# Fitting a minibinder to a Teredinibacter turnerae lipoprotein

The binder covers a largely helical surface on a putative lipoprotein from Teredinibacter turnerae, where hydrophobic side chains lie among polar and charged ones.

Target sequence: MRWYFAMSLVISLTACGGNTKQDLTCSGEDARKQWYQRGYDTAMAGDNIRTFEKLKEQCGDPMARETRTAFIDGYTQGALEFCTYDKGYSLGYENFDMPSVCPFEIRADFVKGYRDGSLAYMDQIKRFEKAQDDFTDEAERAKRINDANRARQSAR

Starting minibinder, 68 residues: EEPSPFDRALVTLQKLLALKIAKGGDDVTVSLDEDDPFGPLSIADLKENIRIARGAIVFYKRLIEIFN

Modelled complex:
């Protein structure tokens, strides 16, 4: 079962697009919106929340409490959207390492998807290897037939 | 202390589930307000989103404690 919508009680970041510049504010209303988006983007990239410590160093100053809370709000929302069966399946099937973004409290569906996707990846590899072996066998048979035909024609 | 967005979502989901059951199950669409994204959900989907919201609340509280 997928998380169907961003919760309406959590402010959408799409309508309040942030500054496109690389510089971030570290206090005030604009900083709250930007840090929510950074939290969301961090989780959706599959990154560990400890990335927050590195990001806040870019401010050069302690963050306001509501700004730290905004990051956590965004990260939690992004984790809910990332940590789904379908996302896990996709990553397993593509043979990516399992990211650590999905915390224990919400990772069950993701982990099941990742296991299922990884099994499908292994099955795909087995099918590919069998097809290559079959093609090689057919190519070798065709070559033997052609070599025999050429040998007969050359003996005339 | 102000409830988290995920606490508020849980309350909304629980109210919608109760209302949908009271009004005839999945044959009806219910809404608490105009912007309610959960109103179209089935009873099964509402229950699943309630389970997810509870996990999110526990995780969120753990993060708040870690980063205070």
């Amino acid at each position: 079962m997928r998380w169907y919508f961003a919760m309406s009680l959590v402010i959408s970041l799409t309508a309040c697009g942030g500054n496109t510049k690389q510089d971030l504010t570290c206090s005030g209303e604009d900083a709250r919106k930007q840090w929510y988006q950074r939290g969301y983007d961090t989780a959706m990239a599959g990154d560990n929340i400890r990335t927050f410590e590195k990001l806040k160093e870019q401010c050069g100053d302690p963050m306001a409490r509501e700004t730290r809370t905004a990051f956590i709000d965004g990260y939690t929302q992004g984790a809910l959207e990332f940590c789904t069966y379908d996302k896990g399946y996709s990553l397993g099937y593509e043979n990516f390492d399992m990211p650590s973004v999905c915390p224990f409290e919400i990772r069950a569906d993701f982990v099941k998807g990742y296991r299922d996707g990884s099994l499908a990846y292994m099955d795909q590899i087995k099918r590919f290897e069998k097809a290559q072996d079959d093609f090689t066998d057919e190519a070798e048979r065709a070559k033997r037939i052609n070599d025999a035909n050429r040998a007969r024609q050359s003996a005339r | 202390e102000e409830p988290s967005p995920f606490d508020r979502a849980l309350v909304t989901l629980q109210k919608l589930l109760a209302l949908k059951i009271a009004k005839g199950g999945d044959d009806v669409t219910v809404s608490l307000d105009e912007d309610d994204p959960f109103g179209p959900l089935s009873i099964a989907d509402l229950k699943e989103n309630i389970r997810i919201a509870r996990g999110a609340i526990v995780f969120y509280k753990r993060l708040i404690e870690i980063f205070n």

Every structure and binding effect described here is computed, not measured. Each mutant carries one mutation and is compared with the template, meaning the best design so far.

## The second helix and its surroundings

Which better describes the F59R mutant: a stronger binder than the template, or a weaker one? A far weaker one, by prediction. F59, in the binder's second helix, nestles against target Y75, T76, P103 and E105, whereas the arginine mutant has no reliable bound arrangement. The site probably wants a nonpolar ring more than a positive charge, despite the nearby glutamate.

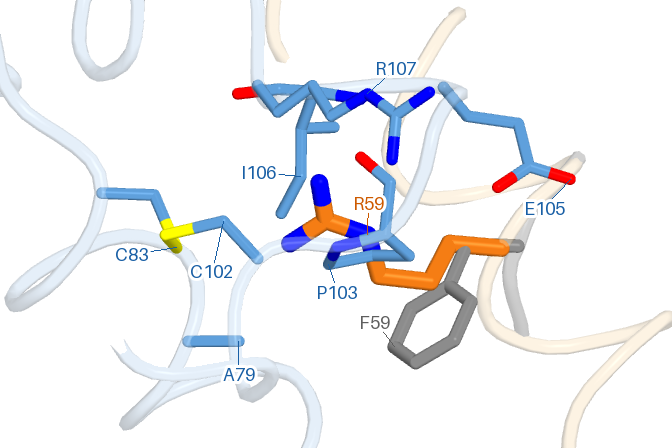
F59R laid onto the earlier design's pose, with the old side chain gray, the new one orange and target residues, including A79, P103, E105 and I106, blue. Each close-up shows one of several predicted models, with close polar atoms joined by dashes; the text counts only contacts that most of the models share.

After T12H, does the binder hold the target more or less avidly? More avidly, the prediction suggests. Neither threonine nor histidine at this first-helix position keeps a lasting contact with the target, and binder L63 loses its packing against target I49, so the contacts do not explain the gain. T12H joins the template.

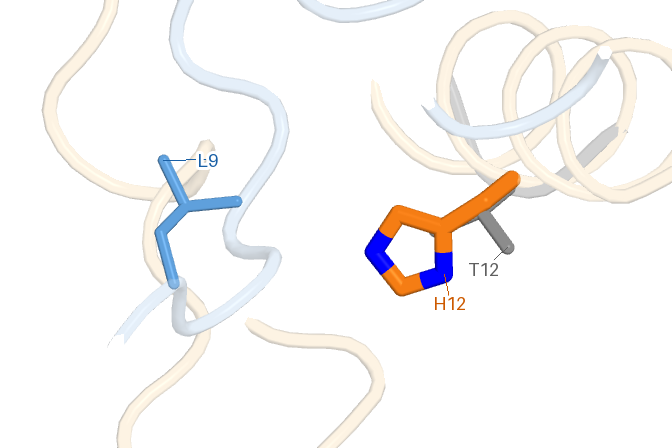
T12H, shown with target L9.

Does binding survive R62E intact? No, it is predicted to weaken sharply. R62, in the binder's second helix, forms a salt bridge with target E105, and with glutamate there the binder cannot be placed with confidence. Reversing the charge likely turns attraction into repulsion.

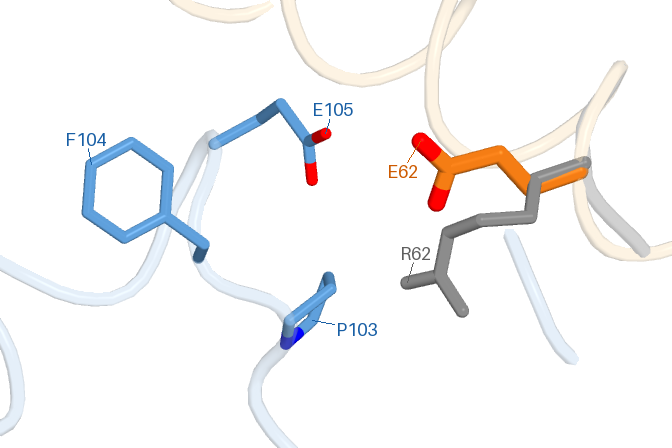
R62E, shown with target P103, F104 and E105.

Does N49F disrupt the binder's association with the target? Yes, modelled association suffers severely. In the template, N49 of the second helix hydrogen-bonds to the backbone of target R2 and rests against target W3. Phenylalanine instead meets target R2, Y4 and F5, while binder F67 adds contacts with target R68 and I72. The ring cannot supply that hydrogen bond, and the new packing apparently does not compensate.

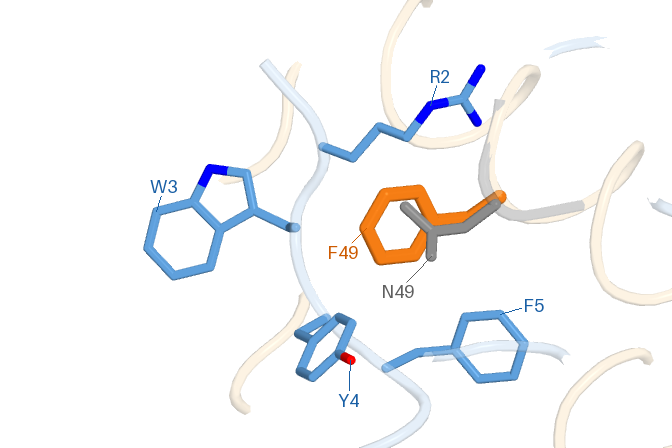
N49F, shown with target R2, W3, Y4 and F5.

Does the N68Q mutant lose affinity for the target? No, predicted affinity is roughly preserved. The binder's terminal N68 hydrogen-bonds to target R68 and T69, while the longer glutamine only grazes that arginine. Binder L63 and F67 gain packing on target I49 and I72, respectively, which may offset the loss. The template keeps asparagine.

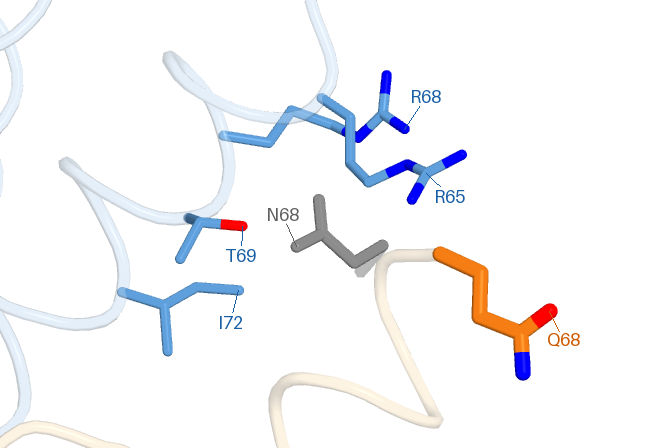
N68Q, shown with target R65, R68, T69 and I72.

Would the A56G mutant bind better or worse than the template? Far worse, as computed. Binder A56 sets its methyl group against target L80, and the glycine mutant finds no convincing fit. Glycine removes that methyl and tends to destabilize helices, so either lost packing or a looser second helix could be responsible.

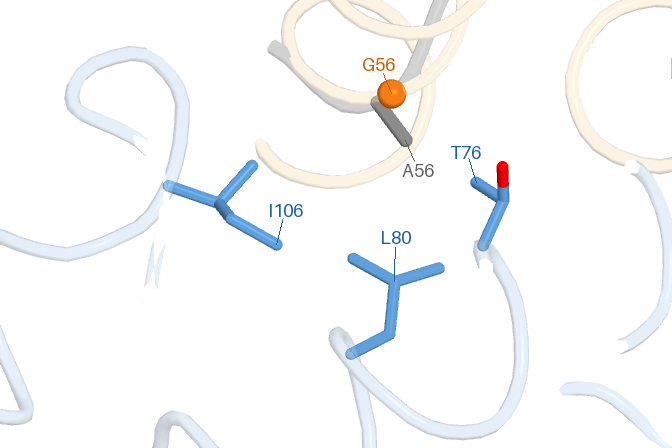
A56G laid onto the earlier design's pose, with target T76, L80 and I106.

## Along the target's N-terminal segment

Is the N49I mutant a stronger binder than the template, or a weaker one? It is predicted to be weaker. Isoleucine gives up the hydrogen bond to target R2 and the packing on target W3, and merely brushes target M7. The penalty is milder than with phenylalanine, suggesting that bulk adds to the cost of losing the amide.

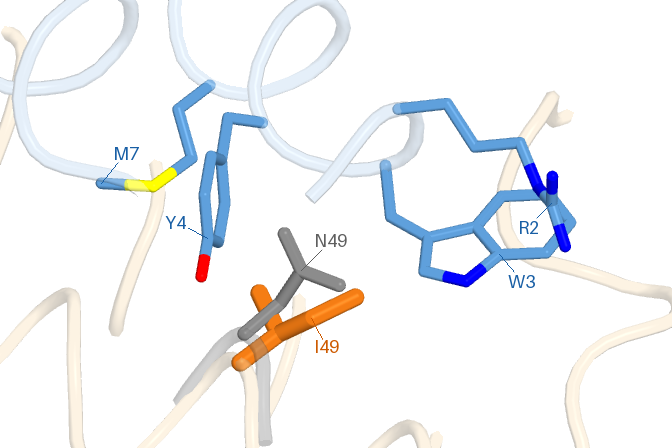
N49I, shown with target R2, W3, Y4 and M7.

After L41V, does the binder bind more or less avidly? Apparently neither; modelled binding looks unchanged. Binder L41 sits in a loop and scarcely reaches target R2, so little is presumably lost when the shorter valine makes no regular contact. Binder I52 and A53 gain packing on target F5, and binder L63 on target I49, without evident benefit. The template keeps leucine.

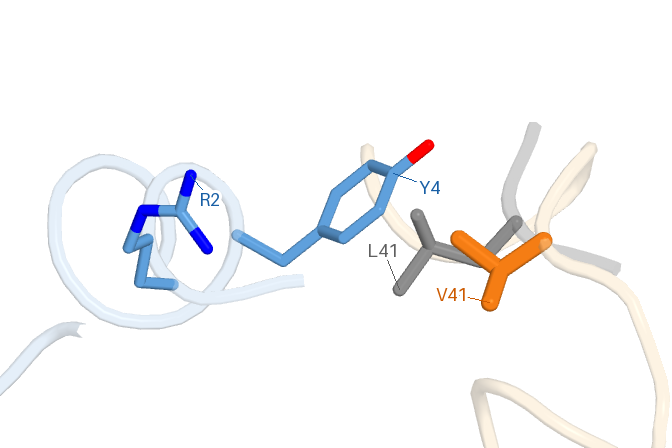
L41V, shown with target R2 and Y4.

Does binding come through P37M intact? No, it weakens in the prediction. The template's loop residue P37 lies against target A6, whereas methionine lies against target M7, and binder L63 regains target I49. These contacts do not explain the decline, though losing proline's rigidity may leave the loop less ordered.

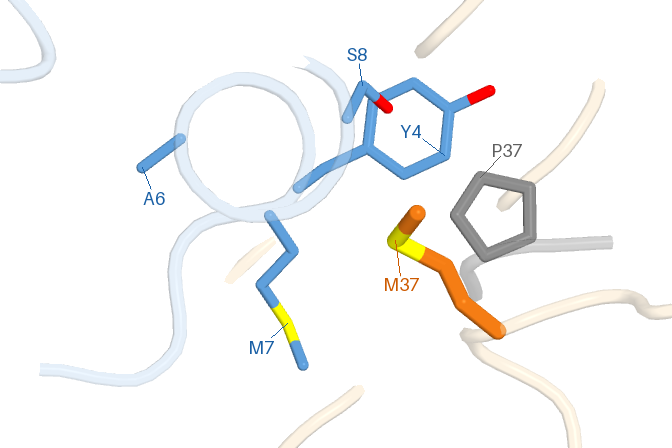
P37M, shown with target Y4, A6, M7 and S8.

## Where the binder's helices meet the target

Does F67I disrupt association with the target? No, computed association is essentially unaffected. At the end of the second helix, binder F67 touches target I49, F52 and E53, while isoleucine touches target F52, R68 and I72. Binder L63 gains target I49 and Y75, and binder I66 also reaches target I49. Meanwhile, binder R51 loses its salt bridge to target D109, and binder F59 its contact with target E105. Gains and losses seem to cancel, and the template stays as it is.

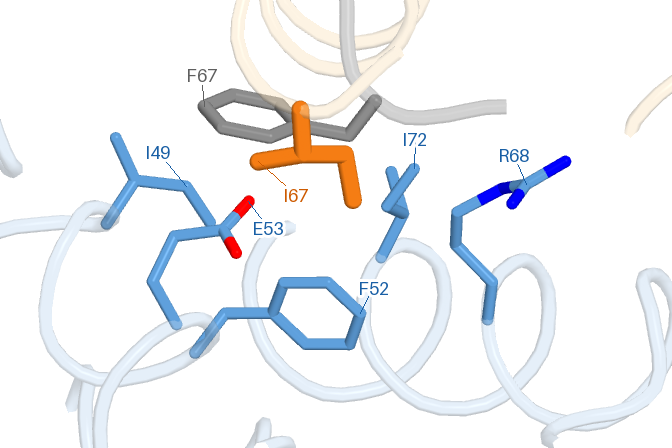
F67I, shown with target I49, F52, E53, R68 and I72.

Does the F6N mutant lose affinity? Yes, the predicted loss is large. F6, in the binder's first helix, covers target T76, Q77 and L80, and the asparagine mutant has no dependable docked position. A small polar amide is probably a poor substitute for that broad hydrophobic face.

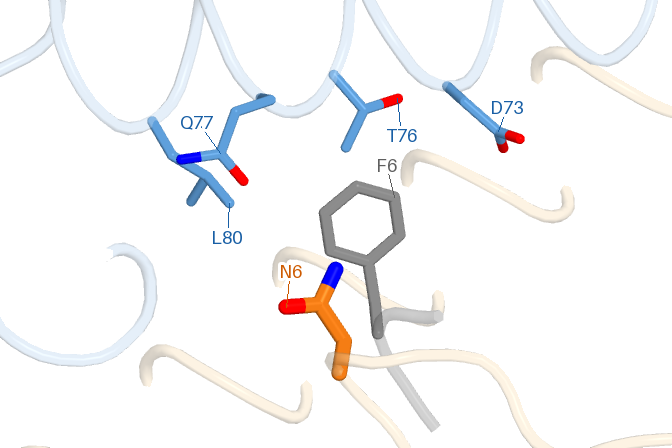
F6N, shown with target D73, T76, Q77 and L80.

Would the E48I mutant bind better or worse than the template? Neither; it is expected to bind about the same. E48, in the binder's second helix, leans on target M1 and sits near the similarly charged target D109. Isoleucine only skims target W3, so any relief from repulsion may be balanced by lost packing. The mutation is not carried forward.

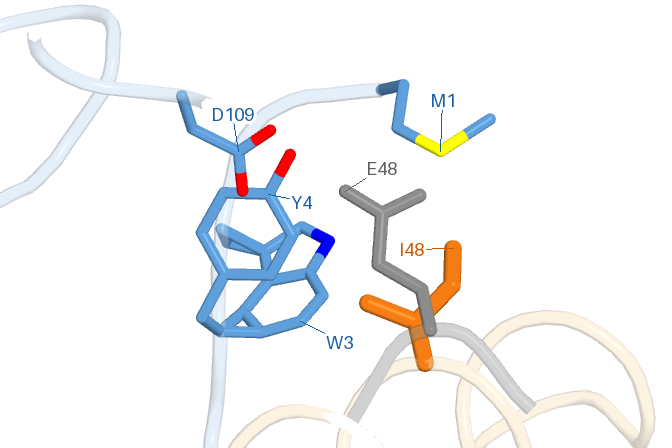
E48I, shown with target M1, W3, Y4 and D109.

Which describes the F6L mutant: stronger than the template, or weaker? Weaker, according to the prediction. Leucine contacts target W3 instead of the target's T76, Q77 and L80. It fares better than asparagine, but hydrophobicity alone seems insufficient to hold the patch that phenylalanine covers.

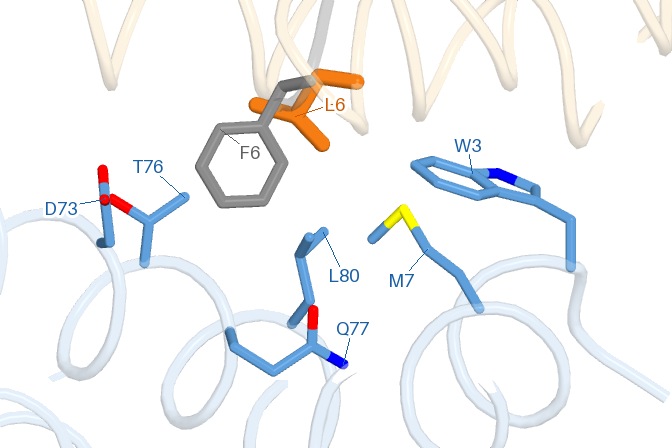
F6L, shown with target W3, T76, Q77 and L80.

After F6V, is the target bound more or less avidly? Far less avidly, as modelled. Of phenylalanine's contacts, valine retains only a glancing one with target T76. Elsewhere, binder F67 trades target E53 for target R68 and I72. Valine is shorter than leucine and does worse, which suggests that reach matters here.

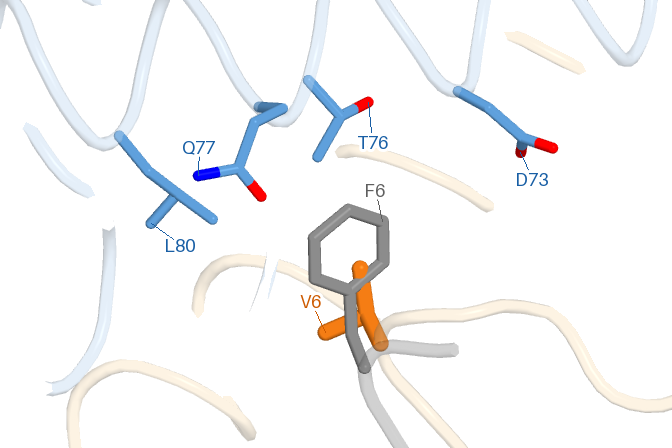
F6V, shown with target D73, T76, Q77 and L80.

Does binding survive N49Y intact? No, predicted binding falls steeply. Tyrosine loses asparagine's hold on target R2 and W3 and finds no consistent partner. Added packing of binder L63 on target I49, and of binder F67 on target R68 and I72, does not rescue it. Although tyrosine can hydrogen-bond, its large ring probably puts the hydroxyl where it cannot replace the amide.

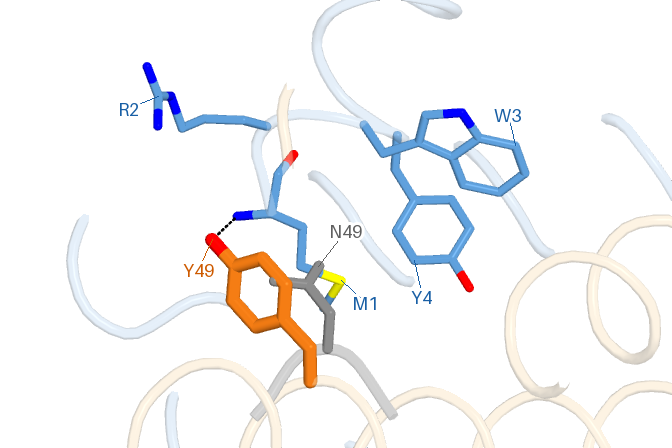
N49Y, shown with target M1, R2, W3 and Y4.

Does Y60H disrupt the binder's association with the target? No, association is predicted to improve. Y60, in the binder's second helix, lies against target I72, D73 and T76 and hydrogen-bonds to the aspartate. Histidine keeps that bond and the packing on target I72 and T76, but no longer presses on target D73. Binder I64 also gains target T69. The smaller ring may let the helix settle more comfortably. Y60H joins the template.

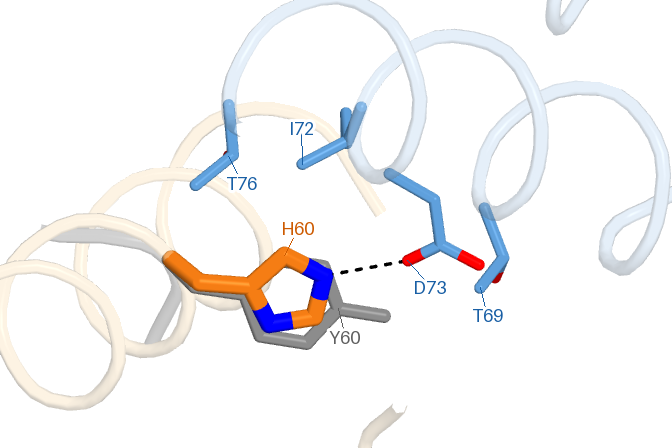
Y60H, shown with target T69, I72, D73 and T76.

## The interface as a whole

The best design carries T12H and Y60H and is predicted to bind far better than the starting design, with a confidently modelled interface.

Final sequence: EEPSPFDRALVHLQKLLALKIAKGGDDVTVSLDEDDPFGPLSIADLKENIRIARGAIVFHKRLIEIFN

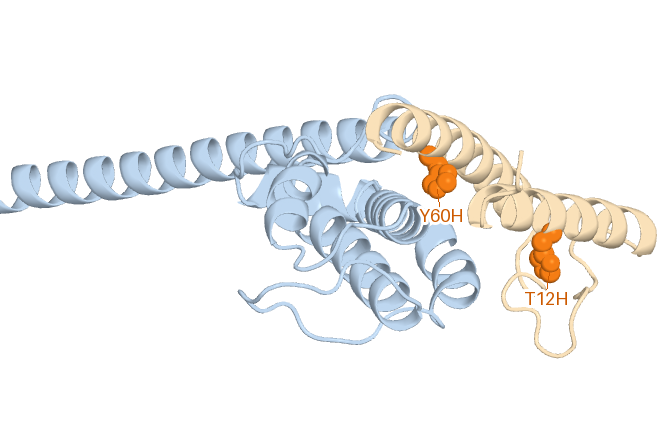
The final complex, with the target pale blue, the binder pale orange and the side chains changed by T12H and Y60H as orange spheres.

The predictions favor a binder that covers the target's helical face around T76 and L80 with well-fitted nonpolar groups: phenylalanine at binder positions 6 and 59, and alanine at 56. Around these, they favor arginine at binder position 62 opposite target E105, and histidine at 60 bonding to target D73. Asparagine outperforms every replacement tried at binder position 49, although in the final design it packs against target R2 and W3 without the earlier hydrogen bond. Proline at binder position 37 and histidine at 12 are also preferred, for reasons the contacts leave open.

Binder positions 41, 48, 67 and 68 each tolerate the one substitution tried. The changes to avoid, as modelled, are smaller side chains at binder position 6, bulky or hydrophobic ones at 49, methionine at 37, glycine at 56, arginine at 59 and a negative charge at 62.